Side-chain replacements in a minibinder against a HesB/YadR/YfhF-family protein

A phenylalanine on a target helix, surrounded by nonpolar binder side chains, marks the site on this HesB/YadR/YfhF-family protein from an Actinomycetes bacterium. The structures and binding outcomes described here are computed predictions, and none comes from an experiment.

Target sequence: MIELTEWAREIVTKSQAAAARFNPSARIRLARVGGEVRAELTDQPSAEDQVVPVGSVELYVESGLEGLLDVEEPHDRLVLRPLGSAPNARGH

Starting binder sequence: ERISLMDFFRLLIDAAFRFKSPGLSPELIARFERRLQRLYRKYERIFREGRRRRMSREEFLRIMERMFEELARVFEEFEREARRERQ

Co-folded model of the target and the binder:
Amino acid sequence: MIELTEWAREIVTKSQAAAARFNPSARIRLARVGGEVRAELTDQPSAEDQVVPVGSVELYVESGLEGLLDVEEPHDRLVLRPLGSAPNARGH
Amino acid sequence: ERISLMDFFRLLIDAAFRFKSPGLSPELIARFERRLQRLYRKYERIFREGRRRRMSREEFLRIMERMFEELARVFEEFEREARRERQ
Repeated sequence: MIELTEWAREIVTKSQAAAARFNPSARIRLARVGGEVRAELTDQPSAEDQVVPVGSVELYVESGLEGLLDVEEPHDRLVLRPLGSAPNARGH
Repeated sequence: ERISLMDFFRLLIDAAFRFKSPGLSPELIARFERRLQRLYRKYERIFREGRRRRMSREEFLRIMERMFEELARVFEEFEREARRERQ
């Protein structure tokens, strides 16, 4: 139940590549902490995690999260919005 | 409330030190912490300024890649120093 905009796919892909350089087993995991969605790095994702293919990599997402992963304007934050939301207009 | 690239940058730093710090001298750790703090402040400013001027998607990706490459070089150097110290 997680969708990504094209912009968010690029961010996740590049961030995963960076994480793998420090630890090849590291994975990006999204989870709700204290009422908000946060990223973490883990080499032991939960068996219940959703596995979301993003090109050649996989994003791990806590069970029960859903929505559209997008980039908040301007450009430097990932946000999780309701499914069916329109993607942000790209500035250029 | 949101996942920023600078939050993710901090996660990478913390993870790398968690994996590599046991048994290393406080002086080595402090030196690399200072280098990483300067790098963090550099990119925090760059992204803040780029956000205000609405930098293009392509520029953002180039800067992001540069940030991660600089970070990787600092950690590669840290790894080399750590190996030397532990021998």

That phenylalanine is target F22. The 87-residue binder sets its first and third helices against the target's helical face, from W7 to F22, while its N-terminal loop runs beside target V37 to A39 and L78. Its second helix and the following loop meet target E73 to D76. Every replacement is in the binder, and each variant is compared with the reference, the best design up to that point.

In short, A72→Y leaves predicted binding about the same. The alanine, in helix 3, only grazes target R21 and F22, whereas tyrosine lies against both. The salt bridge from binder E76 to target R21 disappears, which may offset the added contact. The starting design remains the reference.

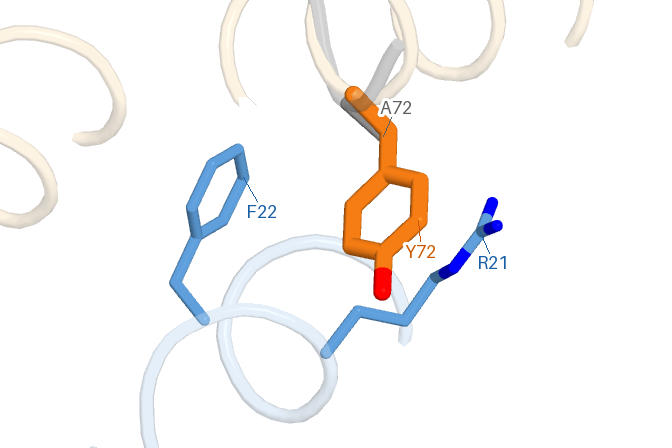
A72→Y beside target R21 and F22, with the old side chain in gray, the new one in orange and target residues in blue. Here and below, any dashes link polar atoms that lie close in one sampled model; a bond that most other predictions lack is treated as absent in the text.

If F68→Y + A72→Y is introduced, predicted binding improves. Binder Y68, in helix 3, keeps the phenylalanine's contacts with target S15 and A18 and adds a hydrogen bond to S15. Since Y72 alone is neutral, the new hydroxyl is the likely source of the gain, though it may need Y72 alongside. Both replacements are carried forward.

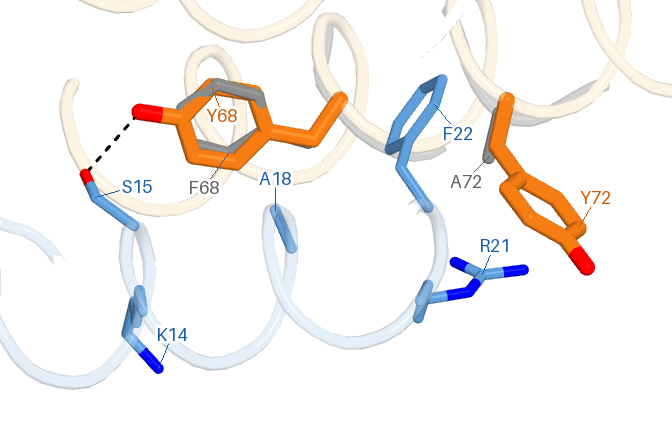
F68→Y + A72→Y with target K14, S15, A18, R21 and F22.

With E69→D + F75→Y present, the modelled hold on the target stays about the same. In helix 3, the shorter acid still forms a salt bridge with target R21, and tyrosine meets target F22 as phenylalanine does. Both interactions survive these conservative replacements, and the reference stands.

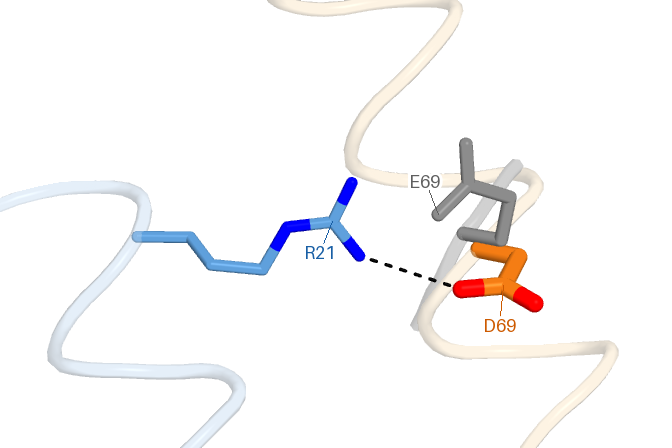
E69→D beside target R21.

L71→Q is predicted to be affinity-neutral. The helix 3 leucine rests against target F22, which the polar glutamine hardly reaches, and binder L12 also loses touch with that ring. Other binder residues around F22 may make these contacts dispensable. The reference keeps L71.

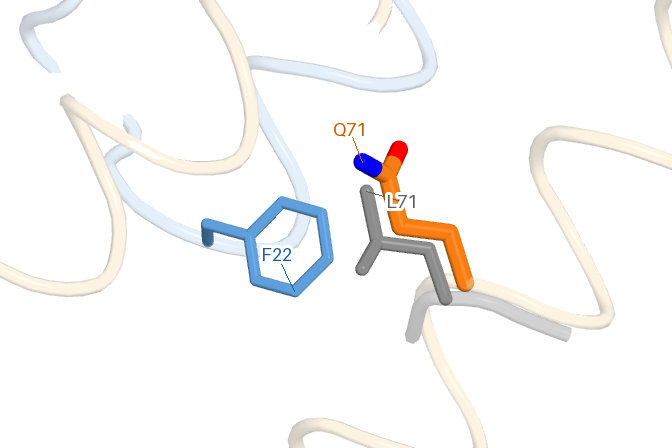
L71→Q beside target F22.

With F8→L + A16→L + E65→R + Y72→K included, the binder is expected to fall far below the reference, and no reliable bound arrangement emerges. In the reference, binder F8 in helix 1 sits against target I28, A39 and L78, binder A16 and Y72 touch target F22, and binder E65 pairs with target K14. The variant shrinks a nonpolar contact and puts positive charges near target K14 and R21. Any of these could hurt, and the set is dropped.

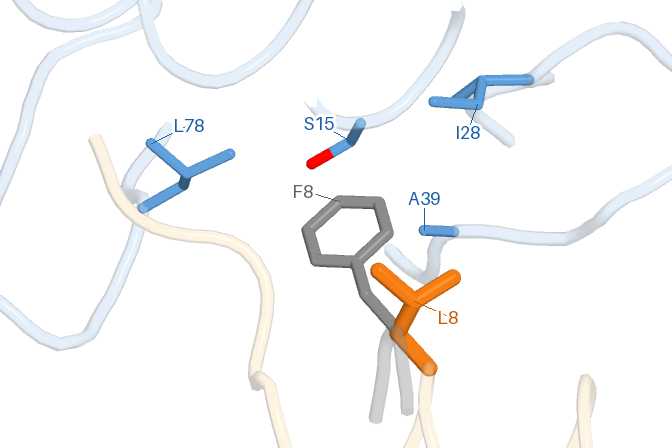
F8→L with target S15, I28, A39 and L78, the variant laid onto the earlier design's pose.

For S4→G + R18→N + R51→K + Y68→W, the predicted result is much worse binding, again without a trustworthy placement. Binder S4 and R18 have only marginal contacts in the reference, but R51 in helix 2 forms a salt bridge with target D76, and Y68 bonds to target S15. Tryptophan lacks the hydroxyl and may be too bulky there, although no single replacement can be blamed. None is retained.

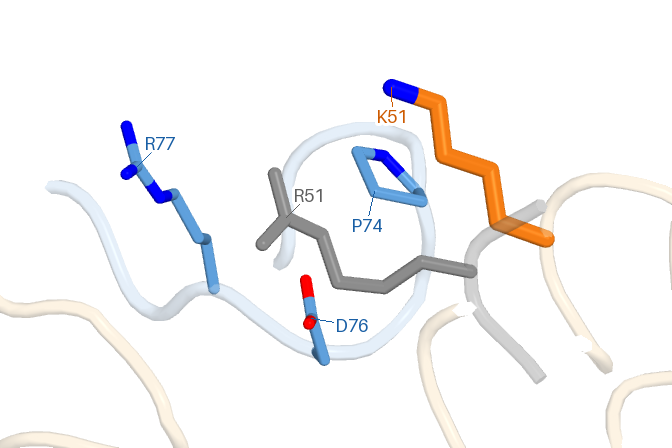
R51→K with target P74, D76 and R77.

If I3→N is introduced, the computed verdict is a large improvement. In the N-terminal loop, isoleucine leans on target V37, R38 and A39. Asparagine instead hydrogen-bonds to the backbone of target V37, A39 and L78, while the main-chain bond to L78 persists. Binder R2 also switches its salt bridge from target E72 to E36. An amide can both donate and accept hydrogen bonds, which probably suits these exposed strand backbones better than a hydrocarbon does. This variant becomes the reference.

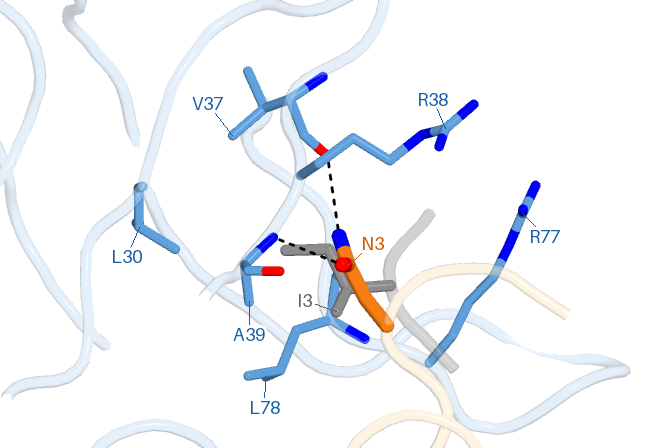
I3→N among target L30, V37, R38, A39, R77 and L78.

Once R54→G is present, the predicted hold loosens sharply. The arginine, in the loop after helix 2, forms a salt bridge with target E73 and lies against target R90 despite their like charges. Glycine makes no lasting contact, and binder N3 loses its bond to target A39. Both the missing salt bridge and a more flexible loop could contribute. R54 stays.

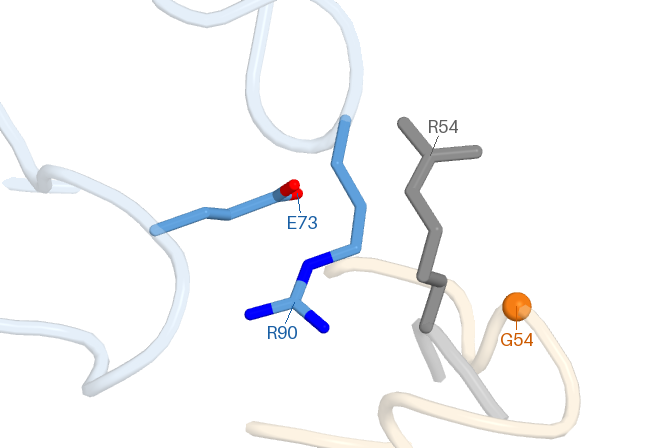
R54→G with target E73 and R90.

R2→G + R51→Y is predicted to be strongly affinity-reducing. Glycine in the N-terminal loop gives up the salt bridge to target E36 and only brushes E36 and R38. Tyrosine at binder position 51 keeps contact with target H75 and D76 and adds a hydrogen bond to the H75 backbone. The contacts point toward the loss at position 2, but the effects are not separated. The pair is discarded.

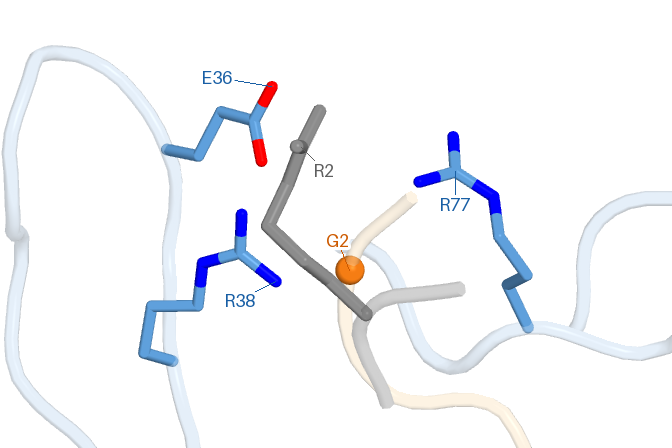
R2→G with target E36, R38 and R77.

As long as L12→F + R54→F is included, the binder is expected to underperform the reference by a wide margin. In helix 1, phenylalanine extends the leucine's contacts with target A18 and A19 to S15, F22 and L41. At binder position 54, however, the salt bridge to target E73 is gone. That loss is the likelier cause, given the glycine result, and the merit of binder F12 remains unknown. The reference is unchanged.

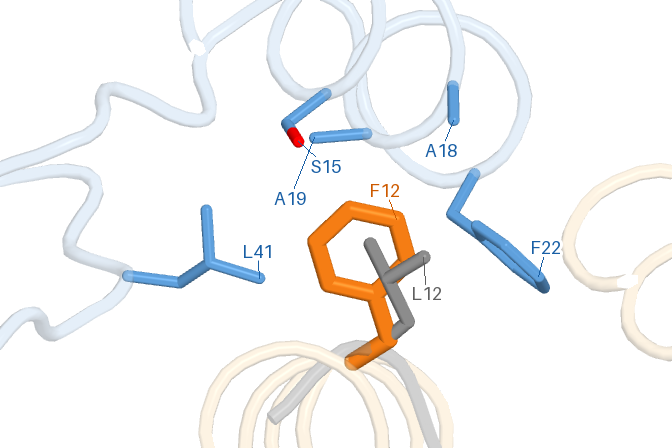
L12→F with target S15, A18, A19, F22 and L41.

The prediction for F8→G + R54→E is far worse binding. Glycine removes the ring that contacts target A39 and L78 and may weaken helix 1. Glutamate cannot pair with the equally negative target E73 and scarcely meets target R90. Neither is kept. Every replacement of binder R54 accompanies a large predicted loss, suggesting that its positive charge matters.

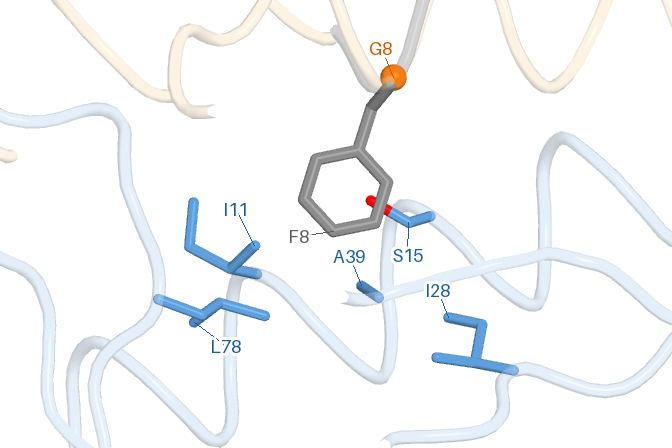
F8→G with target I11, S15, I28, A39 and L78.

If F75→E is introduced, the prediction is essentially no change. Glutamate in helix 3 still touches target F22 and adds a salt bridge to target R21, while binder R57 loses its bridge to target E10. Position 75 appears tolerant of both aromatic and acidic side chains. The reference keeps F75.

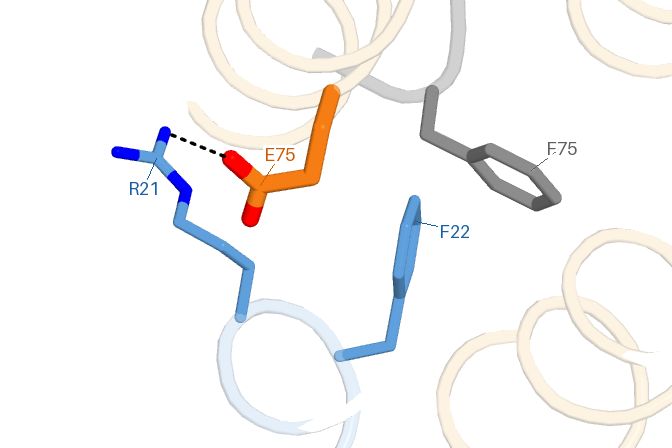
F75→E beside target R21 and F22.

Provided A15→L + R51→I is present, the modelled hold tightens. In helix 1, alanine just skims target L41, whereas leucine reaches target A19 and A26. Binder I51 keeps the arginine's contact with target H75, and binder F47 takes up contact with target D76. Fuller nonpolar packing is a plausible explanation, though the credit cannot be divided. Both replacements enter the reference.

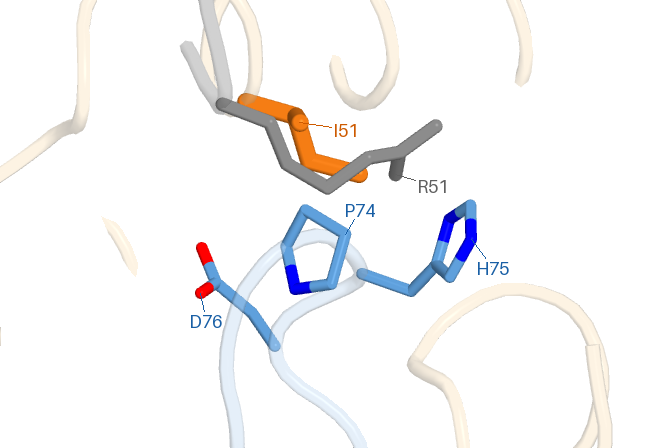
R51→I with target P74, H75 and D76.

R2→N + F19→E + K20→L + E70→D is predicted to be affinity-enhancing. Binder N2 replaces the salt bridge to target E36 with a hydrogen bond and no longer holds a positive charge near target R38. Binder E19, in helix 1, adds a hydrogen bond to target N23 and contact with F22. Binder L20 and D70 make no stable target contact. The gain may therefore come from positions 2 and 19, though neither is tested alone. The whole set is carried forward.

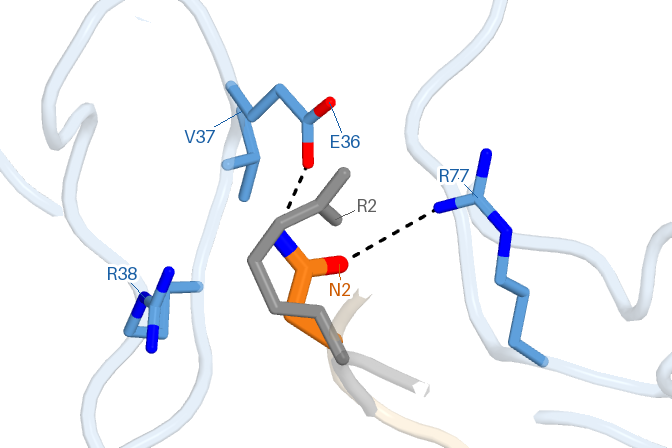
R2→N with target E36, V37, R38 and R77.

With R57→Q + F60→I + Y68→L + F75→Y included, the binder is expected to trail the reference badly. In helix 3, Q57 trades the arginine's bond to the backbone of target G91 for one to H92. Binder I60 keeps target W7 but loses I11 and D76, and binder L68 gives up target S15. Binder Y75 still meets target F22 and is tolerated in an earlier variant, so the other losses are likelier causes. The set is rejected.

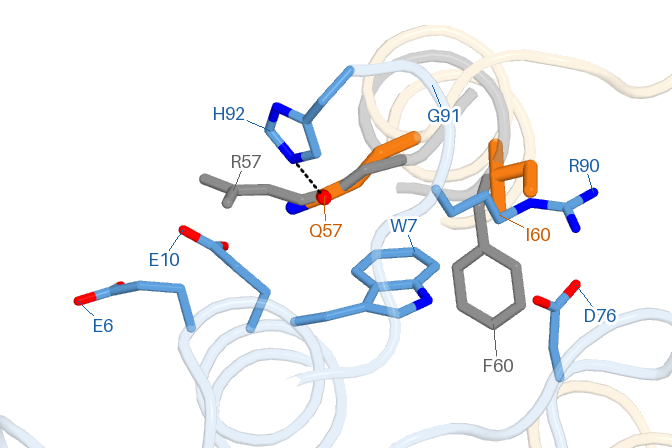
R57→Q + F60→I with target E6, W7, E10, D76, R90, G91 and H92.

N3→I + F60→K is predicted to weaken binding. Restoring isoleucine removes the backbone bonds to target V37, A39 and L78, and the N-terminal loop shifts toward target H75. Binder K60 gains salt bridges to target E73 and D76 but loses target I11. The decline fits the earlier advantage of asparagine, leaving the lysine's own effect unresolved. The reference stands.

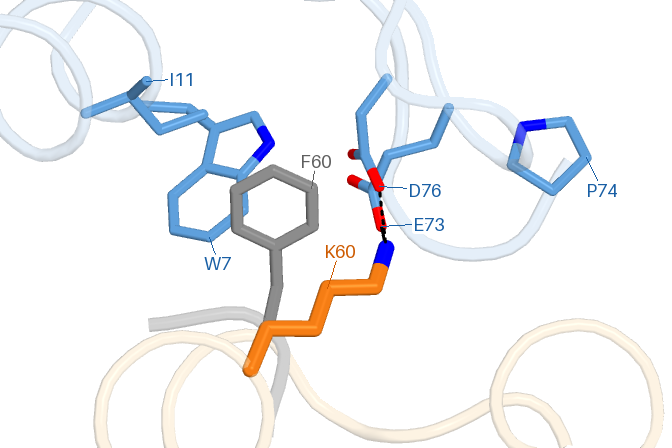
F60→K with target W7, I11, E73, P74 and D76.

If E19→Q + R57→H is introduced, predicted binding is impaired. Binder Q19 touches target F22 but loses the bond to N23. Binder H57 stays against target W7 and bonds to the backbone of target R90 instead of G91. Binder N2 and N3 also lose bonds to target E36 and V37, a distant change that the local contacts do not explain. Neither replacement is adopted.

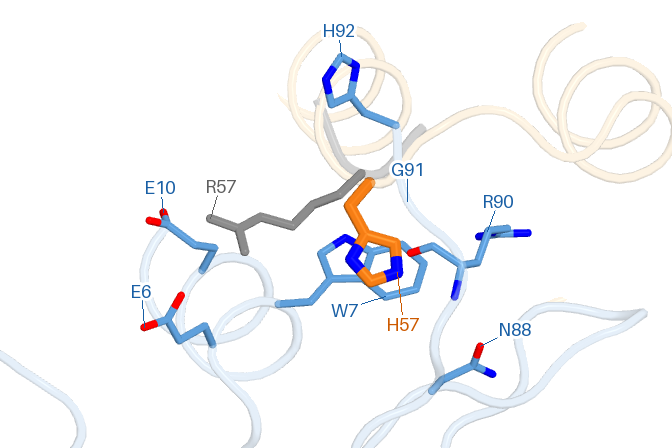
R57→H with target E6, W7, E10, N88, R90, G91 and H92.

The best design overall carries R2→N + I3→N + A15→L + F19→E + K20→L + R51→I + F68→Y + E70→D + A72→Y. It is predicted to bind far better than the starting design, with a confidently modelled interface.

Final binder sequence: ENNSLMDFFRLLIDLAFRELSPGLSPELIARFERRLQRLYRKYERIFREGIRRRMSREEFLRIMERMYEDLYRVFEEFEREARRERQ

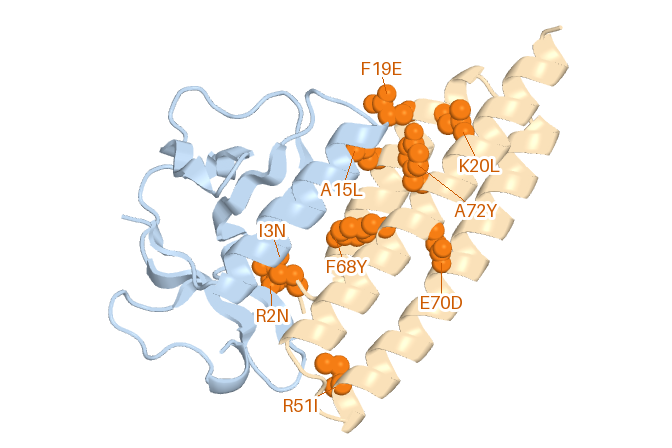
The final complex, with the target in pale blue, the binder in pale orange and side chains that differ from the start as orange spheres.

For this target, the predictions most clearly favor asparagine at binder position 3, bonding to the backbone of target V37, A39 and L78, and arginine at binder position 54, pairing with target E73. Tyrosine at binder position 68, bonding to target S15, is also well supported. Evidence from combined replacements suggests keeping aromatic rings at binder positions 8 and 60, against target A39, L78, W7 and I11, and arginine at 57, near target G91. It also supports nonpolar side chains at binder positions 15 and 51, and hydrogen-bonding ones at 2 and 19, facing target E36 and N23.

Binder positions 71, 72 and 75, around target F22, appear more forgiving, and added contact there does not by itself improve predicted binding. The predictions argue against removing the charge at binder position 54 or returning isoleucine to position 3 and, less firmly, against glycine at positions 2 and 8 or positive charges facing target K14 and R21.